The target is a nuclear transport factor 2 family protein from a Rhodospirillaceae bacterium.

Target sequence: MSDNKFKMVDGLDQPVSDYLAIMQCLNQYCHVVDRGSVEQIVAMFTDDAVLLTTYQNNDGFGGKFEGRAAIRTWYEDYDRDVRAGRRHRRHKISVPFITIDGETATSVCYLDSSTVLESANTLQVSSGRYDDKLVKSDGTWLFQERVINIHHVHQVEAFDELG

Starting antibody Fv, numbered sequentially along each chain: VH: QVQLQQPGSELVRPGASVKLSCKASGYSIDSNGMHWVKQRPGQGLEWIGNILSYLDTINYNEKFKRKATLTVDTSSNTAYMELSSLTSEDSAVYFCTVIQRGYWGQGTSVTVSS VL: DVVMTQTPLSLPVSLGDQASISCRSSQSLVHILGISLLHWYLQKPGQSPKLLIYKATKRASGVPDRFSGSGSGTDFTLKISRVEAEDLGVYFCSQNLELPVTFGGGTKLEIK

Predicted complex (target, then binder):
């Protein structure tokens, strides 16, 4: 990642409906990645979209995936390897910082996710950030680029149940 | 068919530098990190570092941080490692590898003649 | 650095035997999304390592089903149900959860 100097903006100067539609796009992704099909997830990306994934201090979980076919393969692997054996999967995002230029947009939001690992009955939590480029295509905002930066993953001991 | 092509051997003088190449075919090197690993005769594998060209990120094992320099030329789909200030301890086989995918080059045997 | 300890260092077998190799890490390898980032390789003399098992339990493409990996956290096992001549060589485990990437010291599988 290059140097992260934040650029200030002066309020909202684009239609409110576009800001809300982009927020809904970001929210919908969280639900489909938790509960939806791989095809529903892939449908949120443009045909030539790019997905970038990284764990900041290690490349053991990551890469660059160009086009819907490569993105589908990544989410199929995610569905098989990451979703399996877990319950109560939850992706939660901060209120996004959105910039709109006509029919293109960028968005940055923080991600917190959690899941219960069934084998150990423990809570796993992660924190990260989504950096997105979006385009409005036929009235619908789609991801042109999504960068998934996972910063921390840790396992929290589950509460005991009283018998 | 994915191949990581490395030259078979390099003979170099002590104190010199050598730049080792790793050319990928059937695979784009900016899709995952390219790793470099050292193996001396009778010793195990040592990780030197990786380069994540898709994020402009380079990670080095602290042991090799002043020895190795990693670069990538995405237009030629080739990764490079330069080893500097060579000594007899640098005589080894050096592999390039995409660890996440299990792709390994055949290794370059570097011999530092003293 | 995460230390990877393999046992045994040498494992003499007869063809057709079952073989079992242990790998222990100095800290848990279960950090990224509940996946153990532990891999097993076979290296034959004069060759590069060949990936056998990734993410502790998954067989790489083209690897026979007589190879299996098990374990989670800090303790991992590679099993070969019926050793064949082509299985002889040195086996390594590795972790790619924490940098630097580290490898076990190796286990030589050889004929009695």
């Amino acid at each position: 990642m290059s140097d992260n100097k934040f650029k200030m903006v002066d309020g909202l100067d684009q239609p409110v409906s576009d800001y809300l539609a982009i927020m809904q796009c970001l929210n919908q992704y969280c639900h489909v990645v938790d509960r939806g099909s791989v095809e529903q997830i892939v449908a949120m990306f443009t045909d030539d979209a790019v997905l970038l994934t990284t764990y900041q201090n290690n490349d053991g979980f990551g890469g660059k995936f160009e086009g819907r076919a490569a993105i589908r393969t990544w989410y199929e692997d995610y569905d098989r390897d990451v979703r399996a054996g877990r319950r109560h999967r939850r992706h939660k995002i901060s209120v996004p910082f959105i910039t709109i230029d006509g029919e293109t947009a960028t968005s940055v939001c923080y991600l917190d996710s959690s899941t219960v690992l069934e084998s150990a009955n423990t809570l796993q939590v992660s924190s990260g950030r989504y950096d997105d480029k979006l385009v409005k295509s036929d009235g619908t905002w789609l991801f042109q680029e999504r960068v998934i930066n996972i910063h921390h993953v840790h396992q929290v001991e589950a509460f005991d149940e009283l018998g | 068919q994915v191949q990581l092509q490395q030259p078979g051997s390099e003979l170099v003088r002590p104190g010199a530098s050598v730049k080792l190449s790793c050319k990928a075919s059937g695979y784009s090197i900016d899709s995952n990190g390219m790793h470099w690993v050292k193996q001396r005769p009778g010793q195990g594998l040592e990780w030197i570092g990786n380069i994540l060209s898709y994020l402009d990120t380079i990670n080095y094992n602290e042991k090799f941080k002043r020895k190795a320099t990693l670069t990538v030329d995405t237009s030629s789909n080739t990764a490079y490692m330069e080893l500097s200030s060579l000594t007899s301890e640098d005589s080894a086989v050096y592999f390039c590898t995409v660890i996440q995918r299990g792709y390994w080059g055949q290794g370059t045997s570097v011999t530092v003649s003293s | 650095d995460v230390v990877m300890t393999q046992t045994p260092l040498s494992l003499p077998v007869s063809l057709g035997d079952q073989a079992s190799i242990s790998c222990r890490s100095s800290q848990s390898l279960v950090h990224i999304l509940g996946i153990s980032l532990l891999h097993w390789y076979l290296q034959k003399p004069g060759q590069s390592p060949k990936l056998l098992i990734y993410k502790a339990t998954k067989r790489a493409s083209g690897v026979p089903d007589r190879f299996s990996g098990s374990g989670s956290g800090t303790d991992f096992t590679l099993k070969i149900s019926r050793v064949e001549a082509e299985d002889l060589g040195v086996y390594f485990c590795s972790q790619n959860l924490e940098l630097p990437v580290t490898f076990g010291g190796g286990t030589k599988l050889e004929i009695k």

All structures and binding effects here are inferred by computation, not measured.

The first mutant, heavy-chain Leu52→Met + Tyr54→Asn, is predicted to bind much more weakly than the starting baseline. In CDR-H2, Leu52 rests against target Asp59, and Tyr54 covers target Gly63 and Lys64. Asparagine may be too small to replace that ring, but the mutant cannot be placed reliably, so neither change can be singled out.

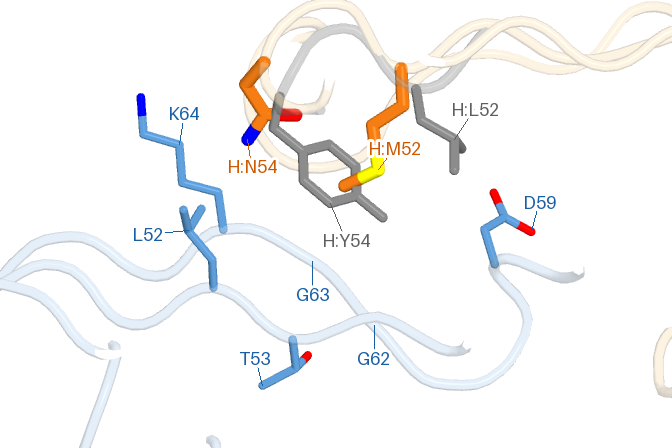
Heavy-chain Leu52→Met + Tyr54→Asn laid onto the baseline pose near target Asp59, Gly63 and Lys64, with old side chains gray, new ones orange and target residues blue. In every panel, a dashed line is a polar contact in that particular model; some don't hold up in repeat predictions, and the text doesn't count them.

Heavy-chain His35→Arg + light-chain Leu99→Asn is expected to hurt badly. His35 hydrogen-bonds to target Asp59, and Leu99 touches target Asn58. Arginine beside an aspartate sounds attractive, but its extra length may not fit. The new contacts are too uncertain to check this.

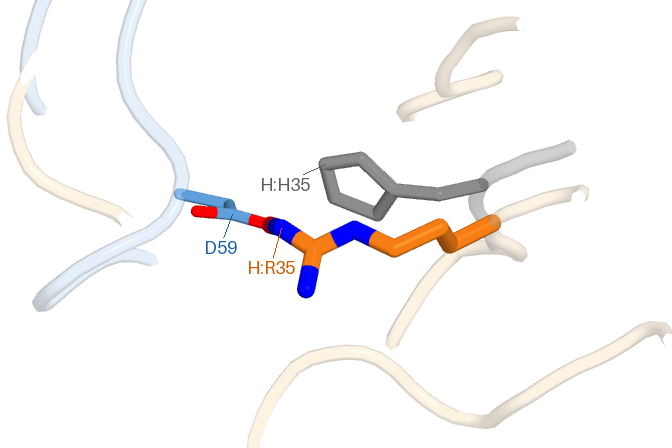
Heavy-chain His35→Arg beside target Asp59.

With heavy-chain Asn32→Leu + light-chain Leu33→Ala, the modelled interaction gets stronger. Heavy-chain position 32 trades a hydrogen bond to the target's Gly62 backbone for packing on target Phe65, a natural partner for leucine. Light-chain Ala33 lets go of target Phe61 but still touches Val82, and its backbone now bonds to target Gln124 as well as Arg86. Either change could be responsible, and both enter the baseline.

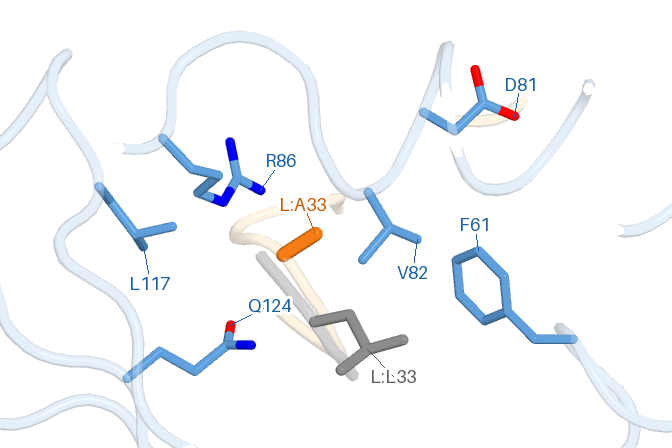
Light-chain Leu33→Ala among target Phe61, Val82, Arg86 and Gln124.

Heavy-chain Leu32→Phe + Gln100→Asn is predicted to destabilize the complex. Phe32 only grazes target Phe65, where leucine packed. The shorter Asn100 engages target Asp59 more closely but gives up glutamine's contacts with target Phe61 and the Gly62 backbone, suggesting that reach matters along this loop.

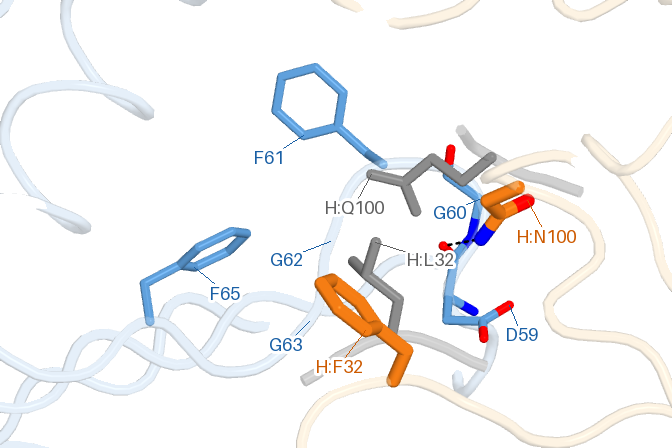
Heavy-chain Leu32→Phe + Gln100→Asn with target Asp59, Phe61, Gly62 and Phe65.

The modelled interaction gets far weaker with heavy-chain Leu52→Phe + Tyr54→Phe + light-chain Leu97→Pro. Phe52 keeps target Asp59 but loses Asn57, while Phe54 leaves the target's Gly62–Lys64 stretch for target Leu52. Pro97 retains the backbone bond to target Asn58 and adds contact with Tyr55. Heavy-chain Leu32 also comes off target Phe65, so the heavy chain may sit less well overall.

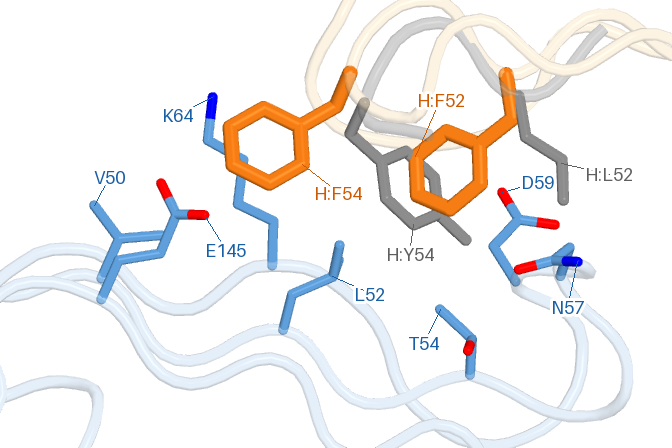
Heavy-chain Leu52→Phe + Tyr54→Phe near target Leu52, Asn57 and Asp59, with the old binder laid onto the new pose.

Heavy-chain Leu52→His + Leu55→Tyr + Arg101→Tyr is predicted to destabilize the complex severely. The leucines lie against target Asn57, Asp59 and Thr54, while Arg101 only brushes target Phe65. The new rings might crowd this surface, though without a dependable pose that is a guess.

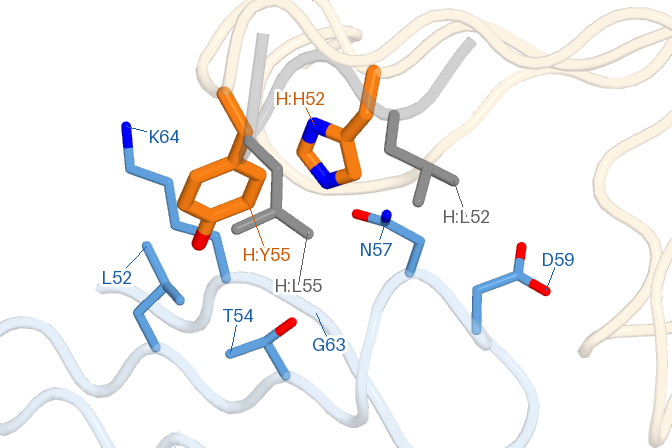
Heavy-chain Leu52→His + Leu55→Tyr laid onto the baseline pose near target Thr54, Asn57 and Asp59.

The mutant light-chain Ile32→Tyr is predicted to bind more weakly. Tyrosine keeps isoleucine's contact with target Phe61 and adds Tyr55 and Val153. However, light-chain Leu37 loses target Phe61 and heavy-chain Tyr54 loses target Gly62. With these neighbours, fitting the larger ring may cost more than it returns.

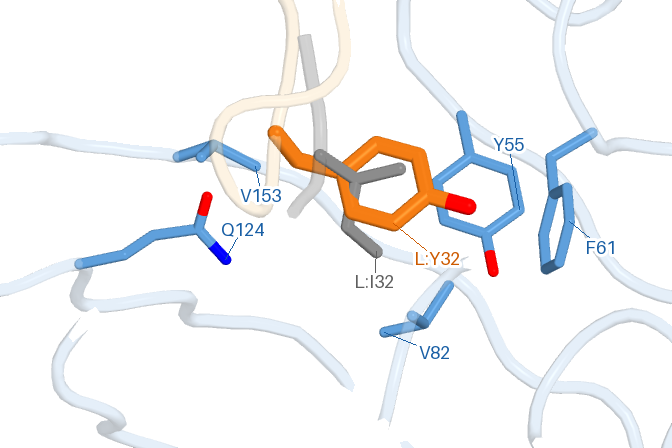
Light-chain Ile32→Tyr with target Tyr55, Phe61 and Val153.

Light-chain His31→Phe + Ile32→Phe leaves the modelled interaction about the same, so the baseline stays. Phe31 adds target Val153 to histidine's contacts with Tyr55 and Phe61, while Phe32 keeps target Phe61 and reaches Gln124. Heavy-chain losses at target Gly60, Gly62 and Lys64 may offset these gains.

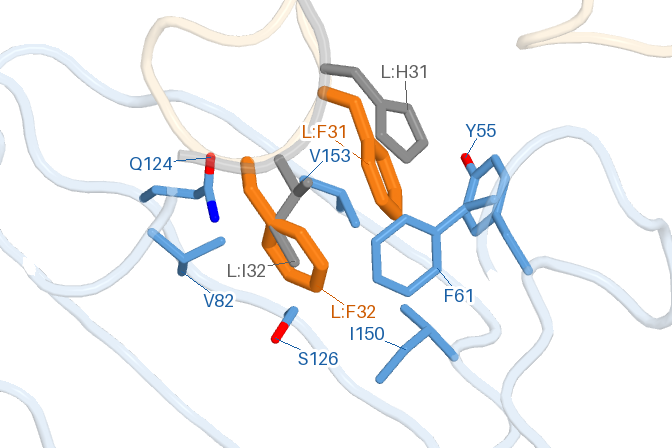
Light-chain His31→Phe + Ile32→Phe among target Tyr55, Phe61, Gln124 and Val153.

Heavy-chain Leu52→Arg is expected to make little difference and is not kept. Arginine only skims target Asn57, Asn58 and Asp59, so leucine's packing there seems dispensable, or is compensated by new bonds from light-chain His31 to target Asn58 and Gln124.

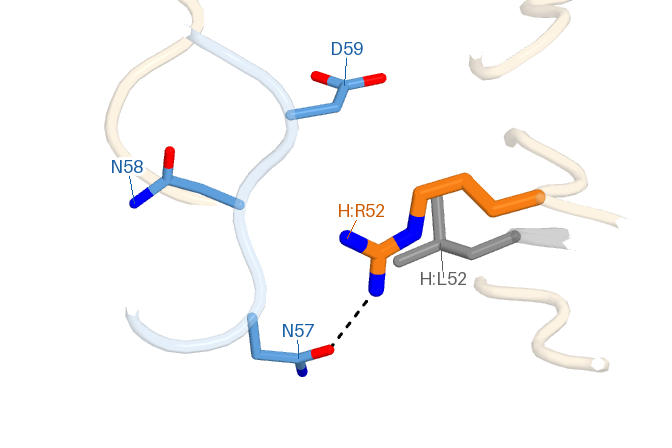
Heavy-chain Leu52→Arg beside target Asn57, Asn58 and Asp59.

With light-chain Ile32→Pro, the modelled interaction gets weaker. The residue moves from target Phe61 to Tyr55, Ile150 and Val153, and its backbone bonds to target Gln124. Meanwhile, heavy-chain Ser31 loses a bond to the target's Lys64 backbone. Proline's rigidity may reshape CDR-L1 unfavorably, but the contacts alone do not settle it.

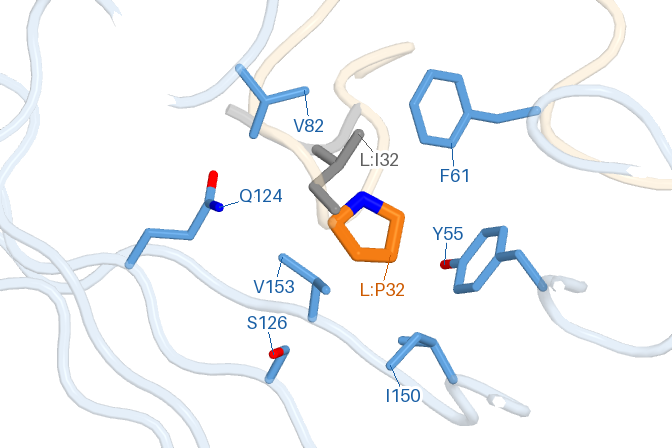
Light-chain Ile32→Pro with target Tyr55, Phe61, Ile150 and Val153.

Combining heavy-chain Leu52→Tyr + Thr57→Glu + light-chain His31→Phe is expected to hurt a great deal. In the baseline, Leu52 touches target Asn57 and Asp59, Thr57 grazes Asn57, and His31 meets target Tyr55 and Phe61. No trustworthy arrangement emerges for the mutant. Added bulk and negative charge near target Asp59 are possible causes.

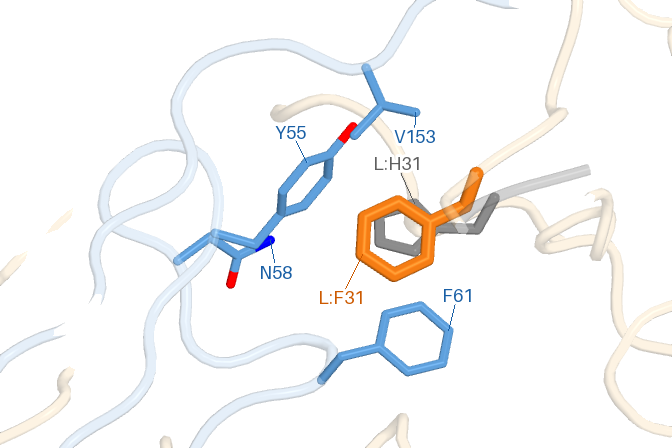
Light-chain His31→Phe near target Tyr55, Asn58, Phe61 and Val153.

On its own, light-chain His31→Phe is predicted to stabilize the complex, and it joins the baseline. The ring keeps target Tyr55 and Phe61 and gains Val153. This hydrophobic patch plausibly prefers phenylalanine to the more polar histidine, even though other binder residues lose touch with target Phe61. The result also points to the heavy-chain changes as the previous mutant's problem.

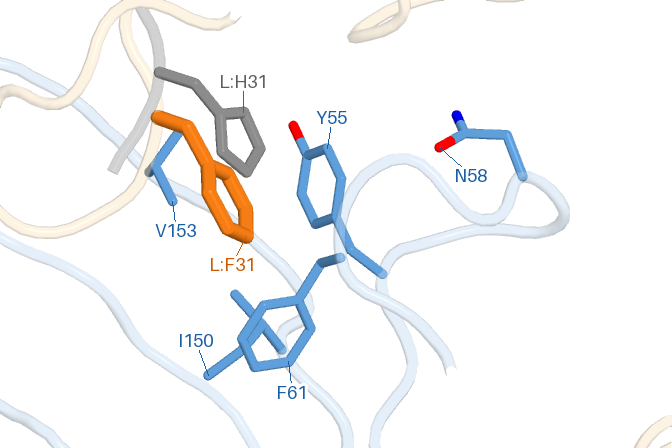
Light-chain His31→Phe with target Tyr55, Phe61, Ile150 and Val153.

Heavy-chain Arg101→Ser + light-chain Phe31→Ser + Gly34→Thr is predicted to bind far more weakly. Ser31 hardly reaches target Phe61 and abandons Tyr55 and Val153. Thr34 touches target Leu117 but lacks glycine's backbone bond to Gln124, and Ser101 loses arginine's marginal contact with target Phe65. Uncovering the hydrophobic patch is a likely cost, though the changes are not separated.

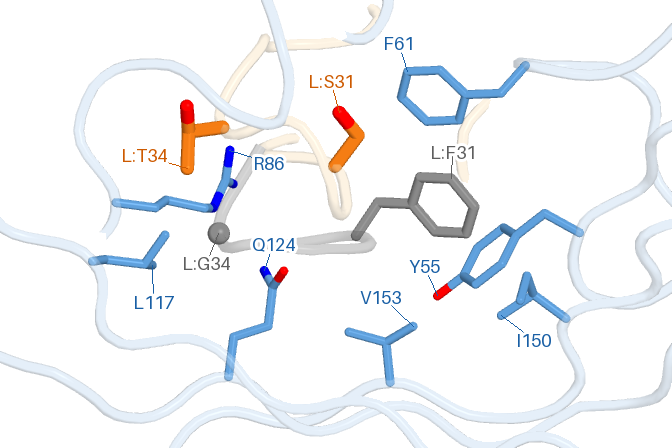
Light-chain Phe31→Ser + Gly34→Thr among target Tyr55, Phe61, Leu117 and Gln124.

Light-chain Ile32→Tyr + Ile35→Val + Lys58→Phe is predicted to bind more tightly and becomes the baseline. Ile32 by now touches only target Ile150, whereas Tyr32 spans target Tyr55, Phe61, Val82, Ser126, Ile150 and Val153. Position 35 shifts from target Asp81 and Val82 to Phe61, and Phe58 lies against target Arg80 and Asp81, which lysine scarcely reached. The same tyrosine was expected to hurt earlier, so context may matter: Phe31 or the smaller Val35 could accommodate it, or the other changes could supply the gain.

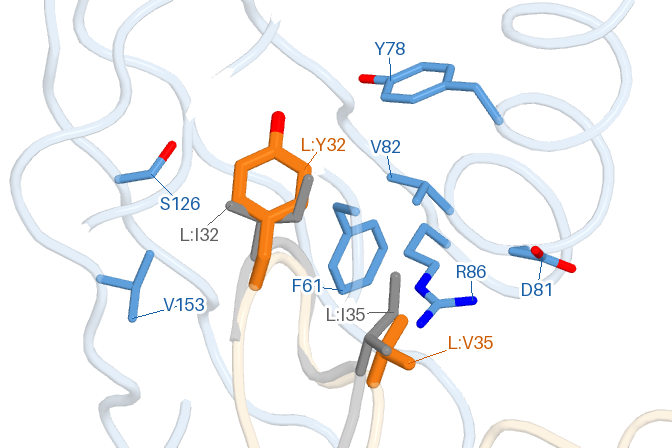
Light-chain Ile32→Tyr + Ile35→Val with target Phe61, Asp81, Val82, Ser126 and Val153.

On this baseline, heavy-chain Leu52→Arg leaves predicted binding essentially unchanged and is not kept. Arginine replaces leucine's packing with hydrogen bonds to target Asn57 and the Asn58 backbone. In what looks like an even trade, heavy-chain Gln100 loses its bond to target Asp59, and light-chain Leu97 its bond to target Asn58.

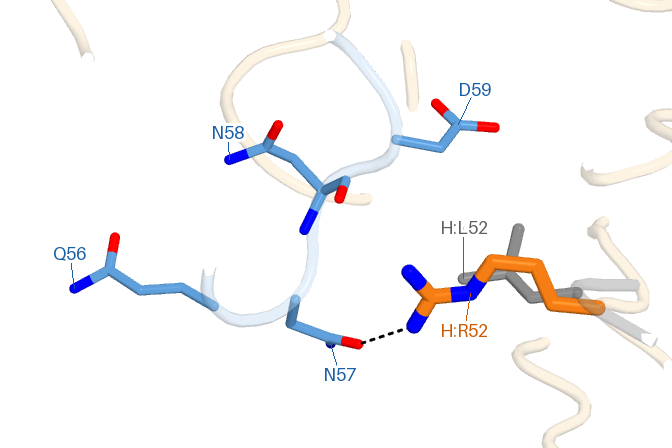
Heavy-chain Leu52→Arg beside target Gln56, Asn57, Asn58 and Asp59.

The best design carries heavy-chain Asn32→Leu and light-chain His31→Phe + Ile32→Tyr + Leu33→Ala + Ile35→Val + Lys58→Phe. It is predicted to bind much more tightly than the start, with a confidently modelled interface.

Its sequence: VH: QVQLQQPGSELVRPGASVKLSCKASGYSIDSLGMHWVKQRPGQGLEWIGNILSYLDTINYNEKFKRKATLTVDTSSNTAYMELSSLTSEDSAVYFCTVIQRGYWGQGTSVTVSS VL: DVVMTQTPLSLPVSLGDQASISCRSSQSLVFYAGVSLLHWYLQKPGQSPKLLIYKATFRASGVPDRFSGSGSGTDFTLKISRVEAEDLGVYFCSQNLELPVTFGGGTKLEIK

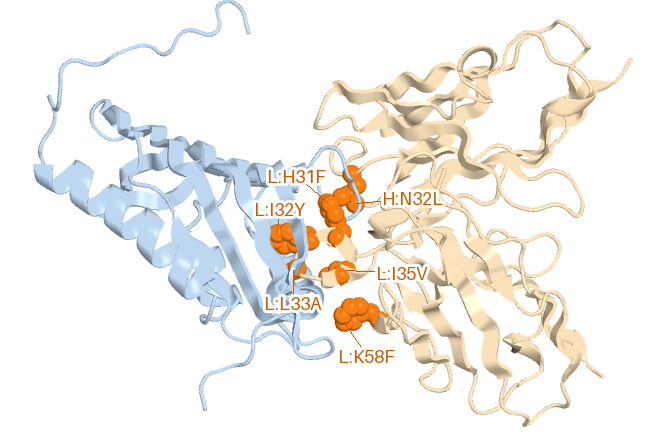
The whole final complex, with the target pale blue, the binder pale orange and side chains that differ from the start as orange spheres.

Against this target, the predictions favor hydrophobic coverage of target Tyr55, Phe61, Val82, Ile150 and Val153 by CDR-L1. Light-chain Phe31 has the clearest support, while Tyr32 is favored only alongside Phe31, Val35 and Phe58. Small residues at light-chain positions 33 and 34 go with backbone bonds to target Arg86 and Gln124.

On the heavy chain, the predictions favor leucine at 32 against target Phe65, His35 and Gln100 hydrogen-bonding to the target's Asp59–Gly62 loop, and Tyr54 over target Gly62 and Gly63. Salt bridges complete the modelled interface: heavy-chain Asp30 and Arg101 pair with target Lys64 and Asp77, and light-chain Lys55 with target Asp81.

The predictions disfavor proline at light-chain 32 and the combinations that remove light-chain Phe31 or heavy-chain His35 or Gln100. They also argue against changing several CDR-H2 residues at once: heavy-chain position 52 tolerates arginine alone, but every mutant altering it together with a neighbour in that loop is predicted to bind far more weakly.